User: My target is the UPF0102 protein A3I58_02750 from unclassified Candidatus Peregrinibacteria, possibly just one domain of it.

Target sequence: MDKIKIGKIGESHAEQFLSSQSYEIIAKNFYCRYGEIDLIAVDFLNSRELVFVEVKTRTGDEFGEPEESVHYKKRQHILKTALHFMNISMKKAPRSWRVDVIAVKLDSQNRLKEIRHLKNIFNGN

The starting design is a 66-residue minibinder: MLYDFPPAAGSSRGDQIVLSVLAQPGSSPRERRDRRRARRAFRAYRRSPTLATFRRLDRALIRIDD

Computed backbone of the complex, before any changes:
């Protein structure tokens, strides 16, 4: 229960952060049989890449895996979901895309305490 | 709604994700066959990045269990 509410708050902060960085949000909470992706954006700031974003939200007291650590099985689900999105949404074959993590830390009042943007988390590993 | 993104110069970070998934050997004869098919589809896409080769790659990757 609280995790769903906290997750929605974190996604809102991540969306606002990306928009402030000249990213264009083109989809939110994309679901299909292969998995889910929290945010999908275009990086108009630097690369013009299509960016698939995982949002990880924690309060100060939560235990969890490091944000940069992603299990192999999670990688496969994200890949299949991203490919499905591109297949149904694009006029041309994609040339460049990536997966990012936005780590959101909230205080005890569920206000934004820290936000980190970890770009291209599946690069080389 | 269909999107039309401009092509990126030279490289694709998504290719690294595909490669990392395809690097694992299959644990069964069927899984090994599916991964070989996906590797062939990926190479075809890299040589000629069209919507048709992309959709073939997508279909091949979806067959990979796990």
């Amino acid at each position: 229960m609280d995790k769903i509410k906290i997750g929605k708050i974190g996604e809102s902060h991540a969306e606002q952060f990306l928009s402030s960085q000249s990213y264009e949000i083109i989809a939110k909470n994309f679901y299909c049989r292969y998995g889910e992706i929290d945010l999908i954006a275009v990086d108009f700031l630097n690369s013009r890449e299509l960016v698939f974003v995982e949002v990880k939200t924690r309060t100060g007291d939560e235990f969890g895996e490091p944000e940069e650590s992603v299990h192999y099985k999670k990688r496969q689900h994200i890949l299949k979901t991203a490919l499905h999105f591109m297949n149904i949404s694009m006029k041309k074959a994609p040339r460049s895309w990536r997966v990012d993590v936005i780590a959101v830390k909230l205080d005890s009042q569920n206000r934004l305490k820290e936000i980190r943007h970890l770009k291209n988390i599946f690069n080389g590993n | 709604m269909l999107y039309d993104f401009p092509p990126a110069a030279g490289s694709s970070r998504g290719d690294q994700i595909v490669l990392s998934v395809l690097a694992q050997p299959g644990s069964s004869p069927r899984e090994r066959r599916d991964r070989r098919r996906a590797r062939r589809a990926f190479r075809a896409y890299r040589r000629s990045p069209t919507l048709a080769t992309f959709r073939r790659l997508d279909r091949a990757l979806i067959r990979i269990d796990d």

Where does it sit?

Model: Against the target's helical stretch from Y72 to S89, the strand carrying W97 and V99, and nearby loops. Every structure and outcome here is computed, and none is measured. Each mutant is compared with the baseline, the best design so far.

User: Does L to M at position 51 strengthen or weaken the complex?

Model: Neither, in the prediction, so the baseline stays. In the binder's third helix, L51 rests on the target's K92. Methionine also reaches K91 and A93, but binder Y3 loses a backbone hydrogen bond to target S89.

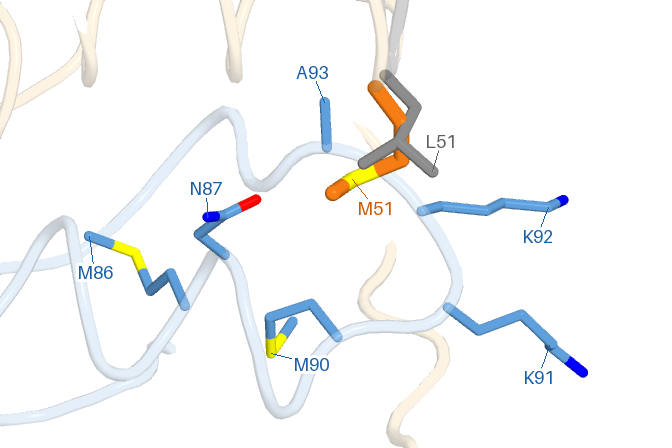
L to M at position 51 near target K91, K92 and A93, with the old side chain gray, the new one orange and target residues blue. Only one of the repeated predictions is pictured each time, with dashes for its possible hydrogen bonds; some don't hold up in repeat predictions, and the text doesn't count them.

User: What do Q to E at position 24 and D to E at position 58 do to affinity?

Model: They raise predicted affinity, giving a new baseline. Loop residue 24 stays against target Y72, and its new charge pairs with R75. In the third helix, the longer E58 keeps aspartate's contacts with target L83 and N87 and adds a hydrogen bond to H84. Either substitution could be responsible.

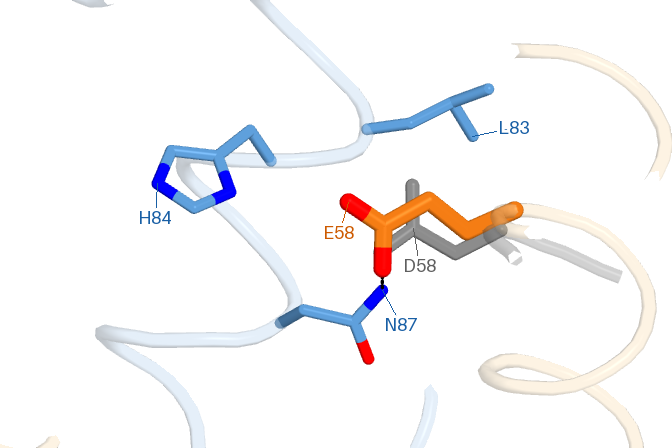
D to E at position 58, with target L83, H84 and N87.

User: Does I to F at position 17 make this a weaker binder?

Model: No, a much stronger one by prediction, and it becomes the baseline. From the first helix, isoleucine contacts target L79, W97, V99 and F122. Phenylalanine keeps these and extends to R75, I78 and I121. The ring probably fills this largely hydrophobic pocket more completely.

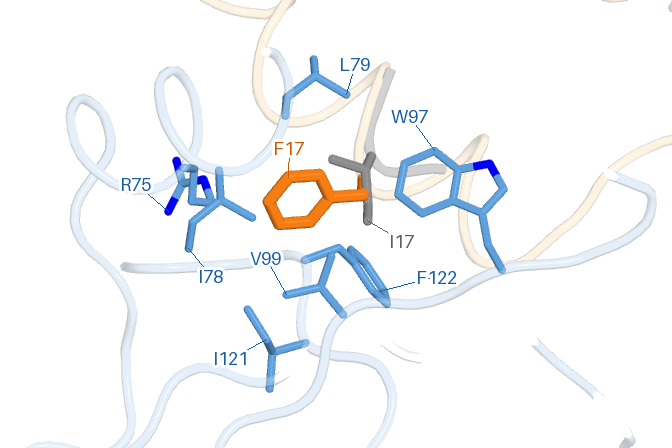
I to F at position 17, with target I78, L79, W97, V99 and F122.

User: With S to F at position 20, would the complex be more or less stable?

Model: Far less stable in the model, so it is dropped. This first-helix serine touches target F122 and hydrogen-bonds to its backbone. Phenylalanine lies against R75 instead, and binder V21 and R35 lose contact with target Q76. The rigid ring may disturb how its neighbors sit.

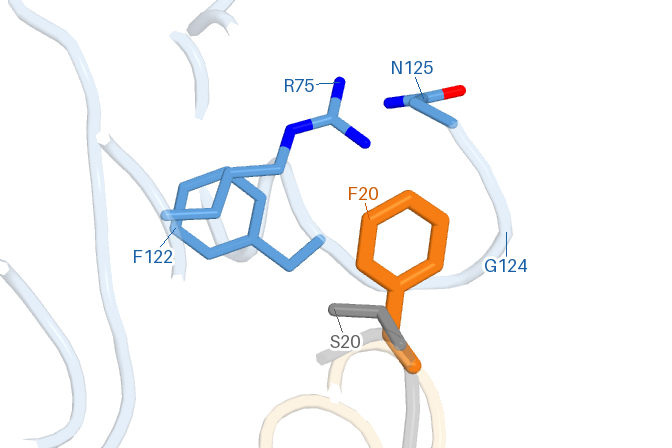
S to F at position 20, with target R75 and F122.

User: Does binding get worse or better with V to I at position 21?

Model: Worse, the prediction says, so valine stays. Both sit in the first helix against target R75, Q76 and L79. Isoleucine adds Y72, but binder R35 loses its hydrogen bond to target Q76. The site may have little room for an extra carbon.

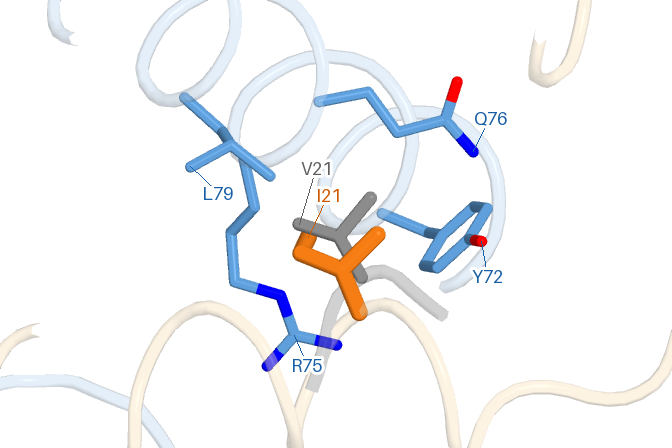
V to I at position 21, with target Y72, R75, Q76 and L79.

User: Do F to Y at position 54 and L to F at position 61 strengthen or weaken the complex?

Model: Neither, as modelled, and the baseline holds. Both are in the third helix. Y54 gains target A93 and a hydrogen bond to the P94 backbone, but gives up L83 and N87. F61 keeps target L79 and loses L83. The gains and losses may cancel.

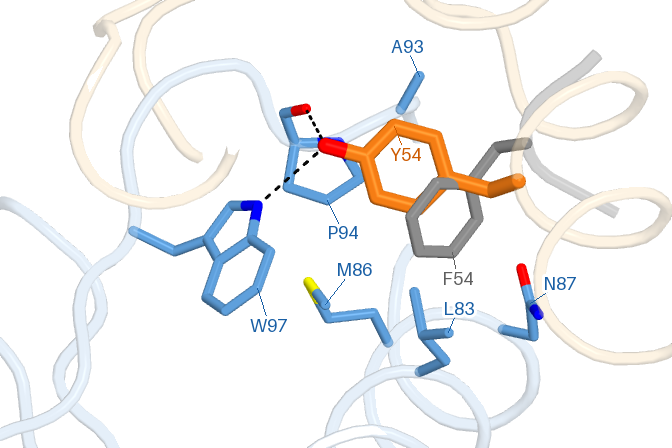
F to Y at position 54, with target L83, M86, N87, A93 and P94.

User: What do L to V at position 61 and I to V at position 62 do to affinity?

Model: They raise predicted affinity greatly, and this mutant becomes the baseline. In the third helix, V61 retains target L79 and L83, V62 retains Y34, and both now touch K80. Shorter side chains may let the helix settle more snugly, though their separate effects are unknown.

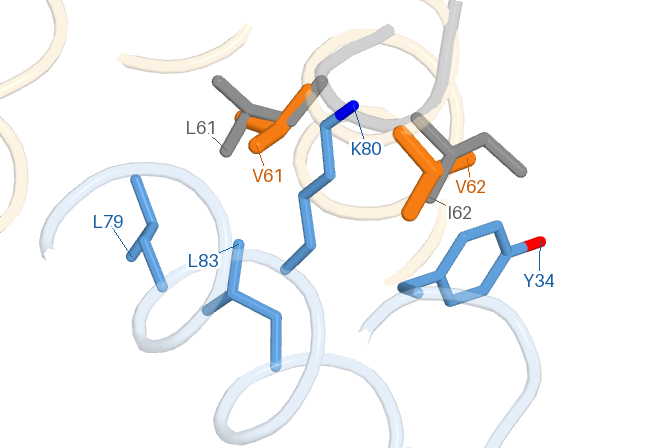
L to V at position 61 and I to V at position 62, with target Y34, L79, K80 and L83.

User: Do F to L at position 5 and E to L at position 24 weaken binding?

Model: No, predicted binding is about unchanged, as is the baseline. In the binder's opening loop, F5 leans on target R95, while leucine finds no lasting partner. L24 keeps target Y72 but cannot form the salt bridge with R75. Neither lost contact appears essential.

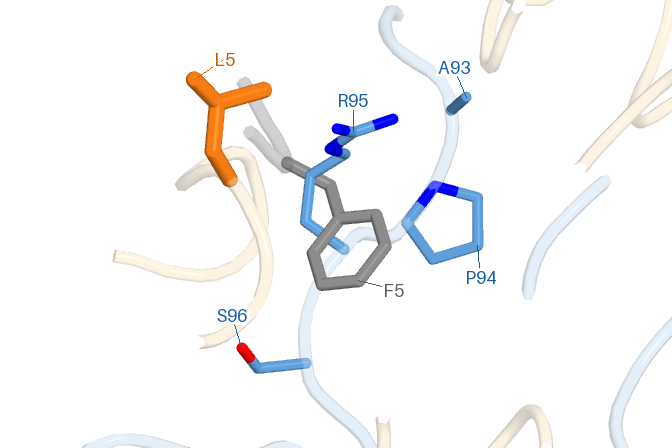
F to L at position 5, with target P94, R95 and S96.

User: With P to H at position 49 and V to I at position 61, is the complex more or less stable?

Model: About equally stable in the model, so neither is kept. Loop residue 49 only grazes target A93 either way. I61 holds target L79 and L83 but loses K80, suggesting that this particular contact is dispensable.

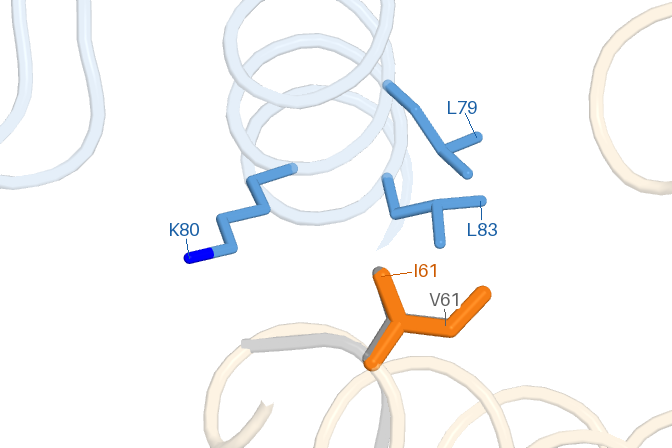
V to I at position 61, with target L79, K80 and L83.

User: Is binding worse or better with R to H at position 13 and E to A at position 24?

Model: Most likely neither, by prediction, and the baseline stays. In the first helix, R13 forms a salt bridge with target E49 but lies near the like-charged R98. Histidine hydrogen-bonds to E49 instead, perhaps trading less attraction for less repulsion. A24 still touches target Y72, without the R75 salt bridge.

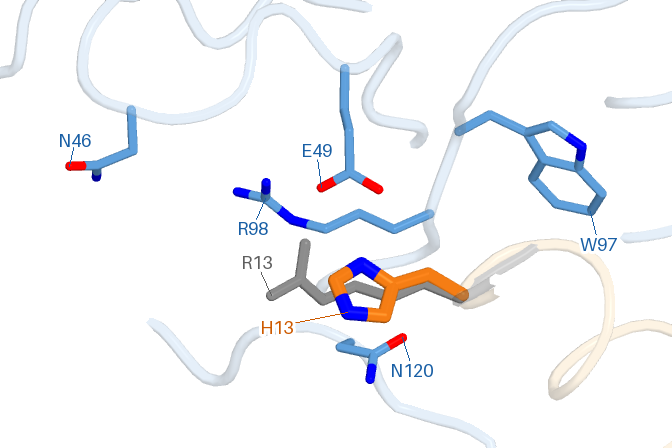
R to H at position 13, with target E49, R98 and N120.

User: Does L to K at position 57 strengthen or weaken the complex?

Model: It weakens the modelled complex and is discarded. Either third-helix residue only brushes target L83, so direct contacts explain little. Binder E58 loses its hydrogen bond to target H84, and a charge beside hydrophobic packing may be unfavorable.

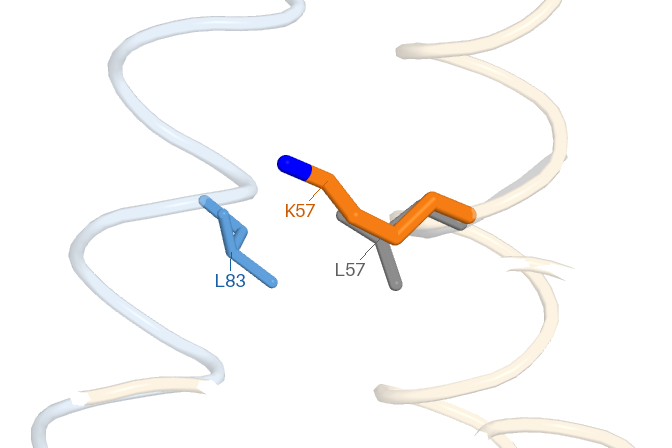
L to K at position 57, with target L83.

User: What does F to I at position 5 do to affinity?

Model: It leaves predicted affinity about where it is, so F5 stays. The loop residue leaves target R95 and only skims M90, suggesting that it contributes little.

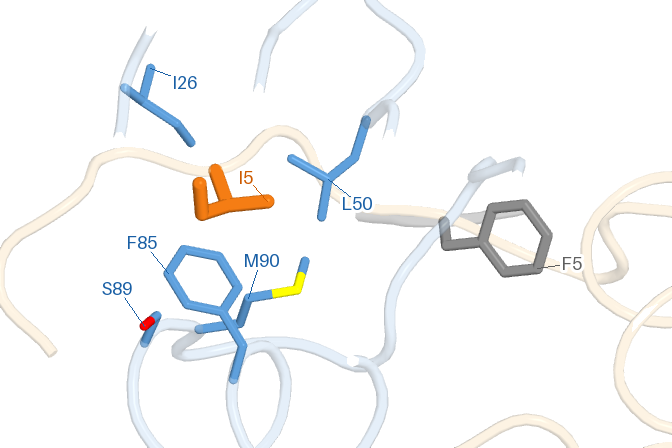
F to I at position 5, with the old binder laid onto the new pose near target I26, S89 and M90.

User: Do F to I at position 17 and V to L at position 62 make a weaker binder?

Model: Yes, weaker by prediction, so both are dropped. I17 keeps target W97, V99 and F122 and gains R98, but loses R75, I78 and L79. L62 touches target Y34 and K80 just as valine does. Given the earlier single substitution at 17, losing the ring is the likelier cause.

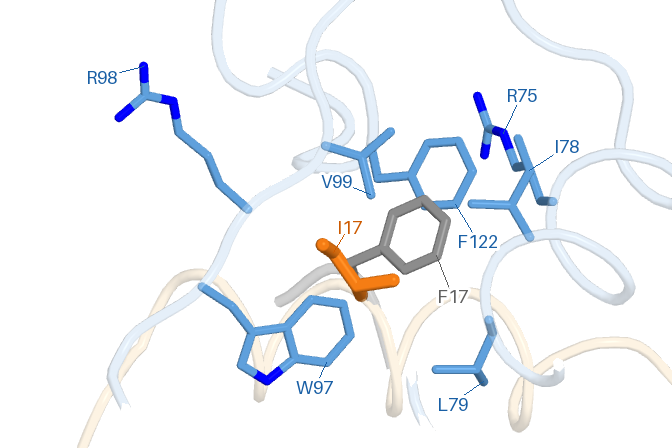
F to I at position 17, with target R75, I78, L79, W97, V99 and F122.

User: With M to I at position 1 and F to Y at position 5, is the complex more or less stable?

Model: About equally stable, as computed, and the baseline stands. At the chain's tip, M1 rests on target M90, whereas isoleucine makes only glancing contacts. Tyrosine's ring lies against target R95 as phenylalanine's does.

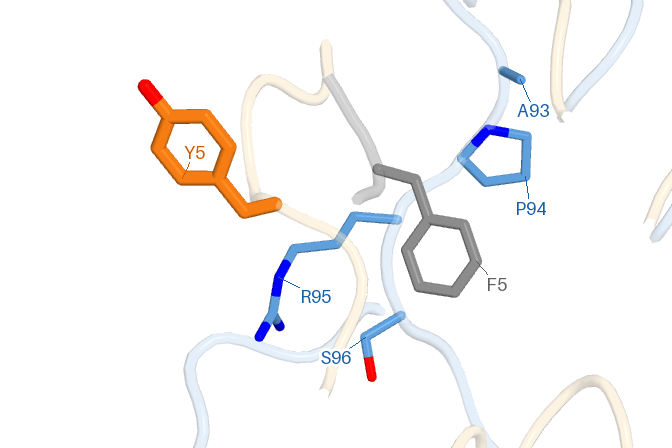
F to Y at position 5, with target P94, R95 and S96.

User: Does binding get worse or better with L to N at position 51?

Model: Most likely neither, the prediction says, so leucine stays. In this baseline it hardly reaches target K91 and K92. Asparagine touches K92 and hydrogen-bonds to the K91 and A93 backbone, but such bonds may merely replace those to water.

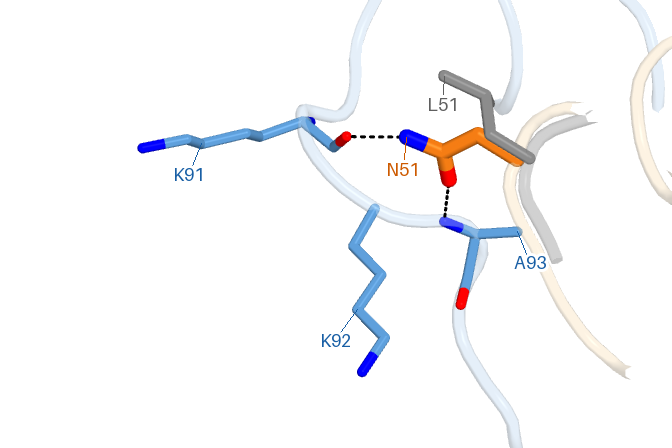
L to N at position 51, with target K91, K92 and A93.

User: Do S to L at position 20 and E to I at position 24 strengthen or weaken the complex?

Model: Neither, in the model, so they are not kept. S20 now makes only faint contacts, while leucine rests against target R75 and F122. I24 keeps target Y72 and loses the R75 salt bridge. Position 20 may accept flexible leucine more easily than a ring, though the paired substitution clouds the comparison.

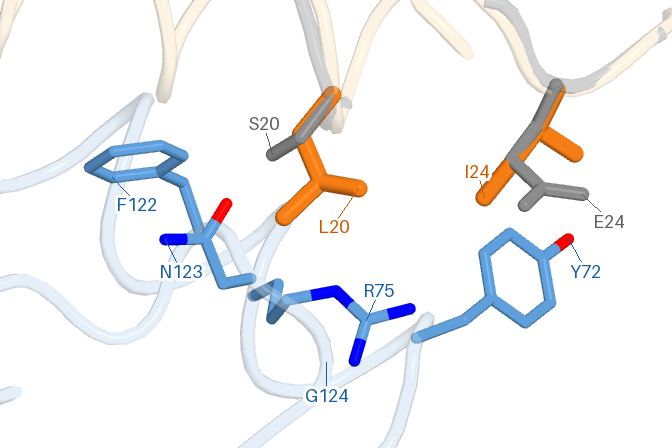
S to L at position 20 and E to I at position 24, with target Y72, R75 and F122.

User: Which design is best overall?

Model: The one carrying F17, E24, E58, V61 and V62. It is predicted to bind far better than the start, with a confidently modelled interface.

Final sequence: MLYDFPPAAGSSRGDQFVLSVLAEPGSSPRERRDRRRARRAFRAYRRSPTLATFRRLERAVVRIDD

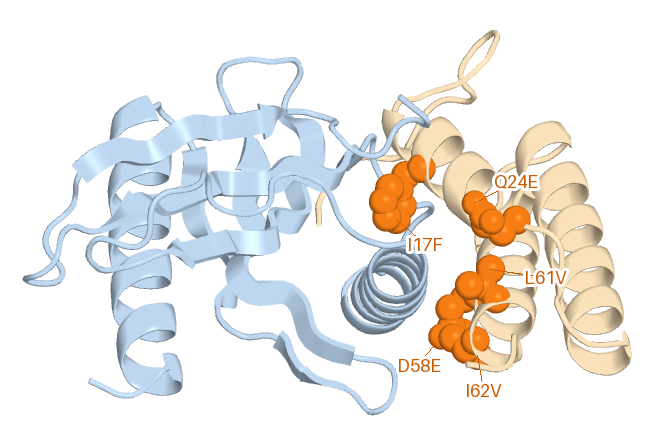
The final complex, with the target pale blue, the binder pale orange and side chains that differ from the start as orange spheres.

User: What does this target want from a binder?

Model: Most clearly, the predictions favor phenylalanine at binder position 17, filling the pocket around target I78, L79, W97, V99 and F122, with valine nearby at 21. On the third helix, they favor a ring at 54 against target M86 and P94, and compact hydrophobic residues at 61 and 62 against target L79, K80, L83 and Y34.

Glutamates at binder positions 24 and 58 are favored as a pair, although the salt bridge from 24 appears optional. Positions 5 and 51 tolerate several side chains without predicted gain. The predictions argue against phenylalanine at 20, isoleucine at 21, lysine at 57 and giving up the ring at 17.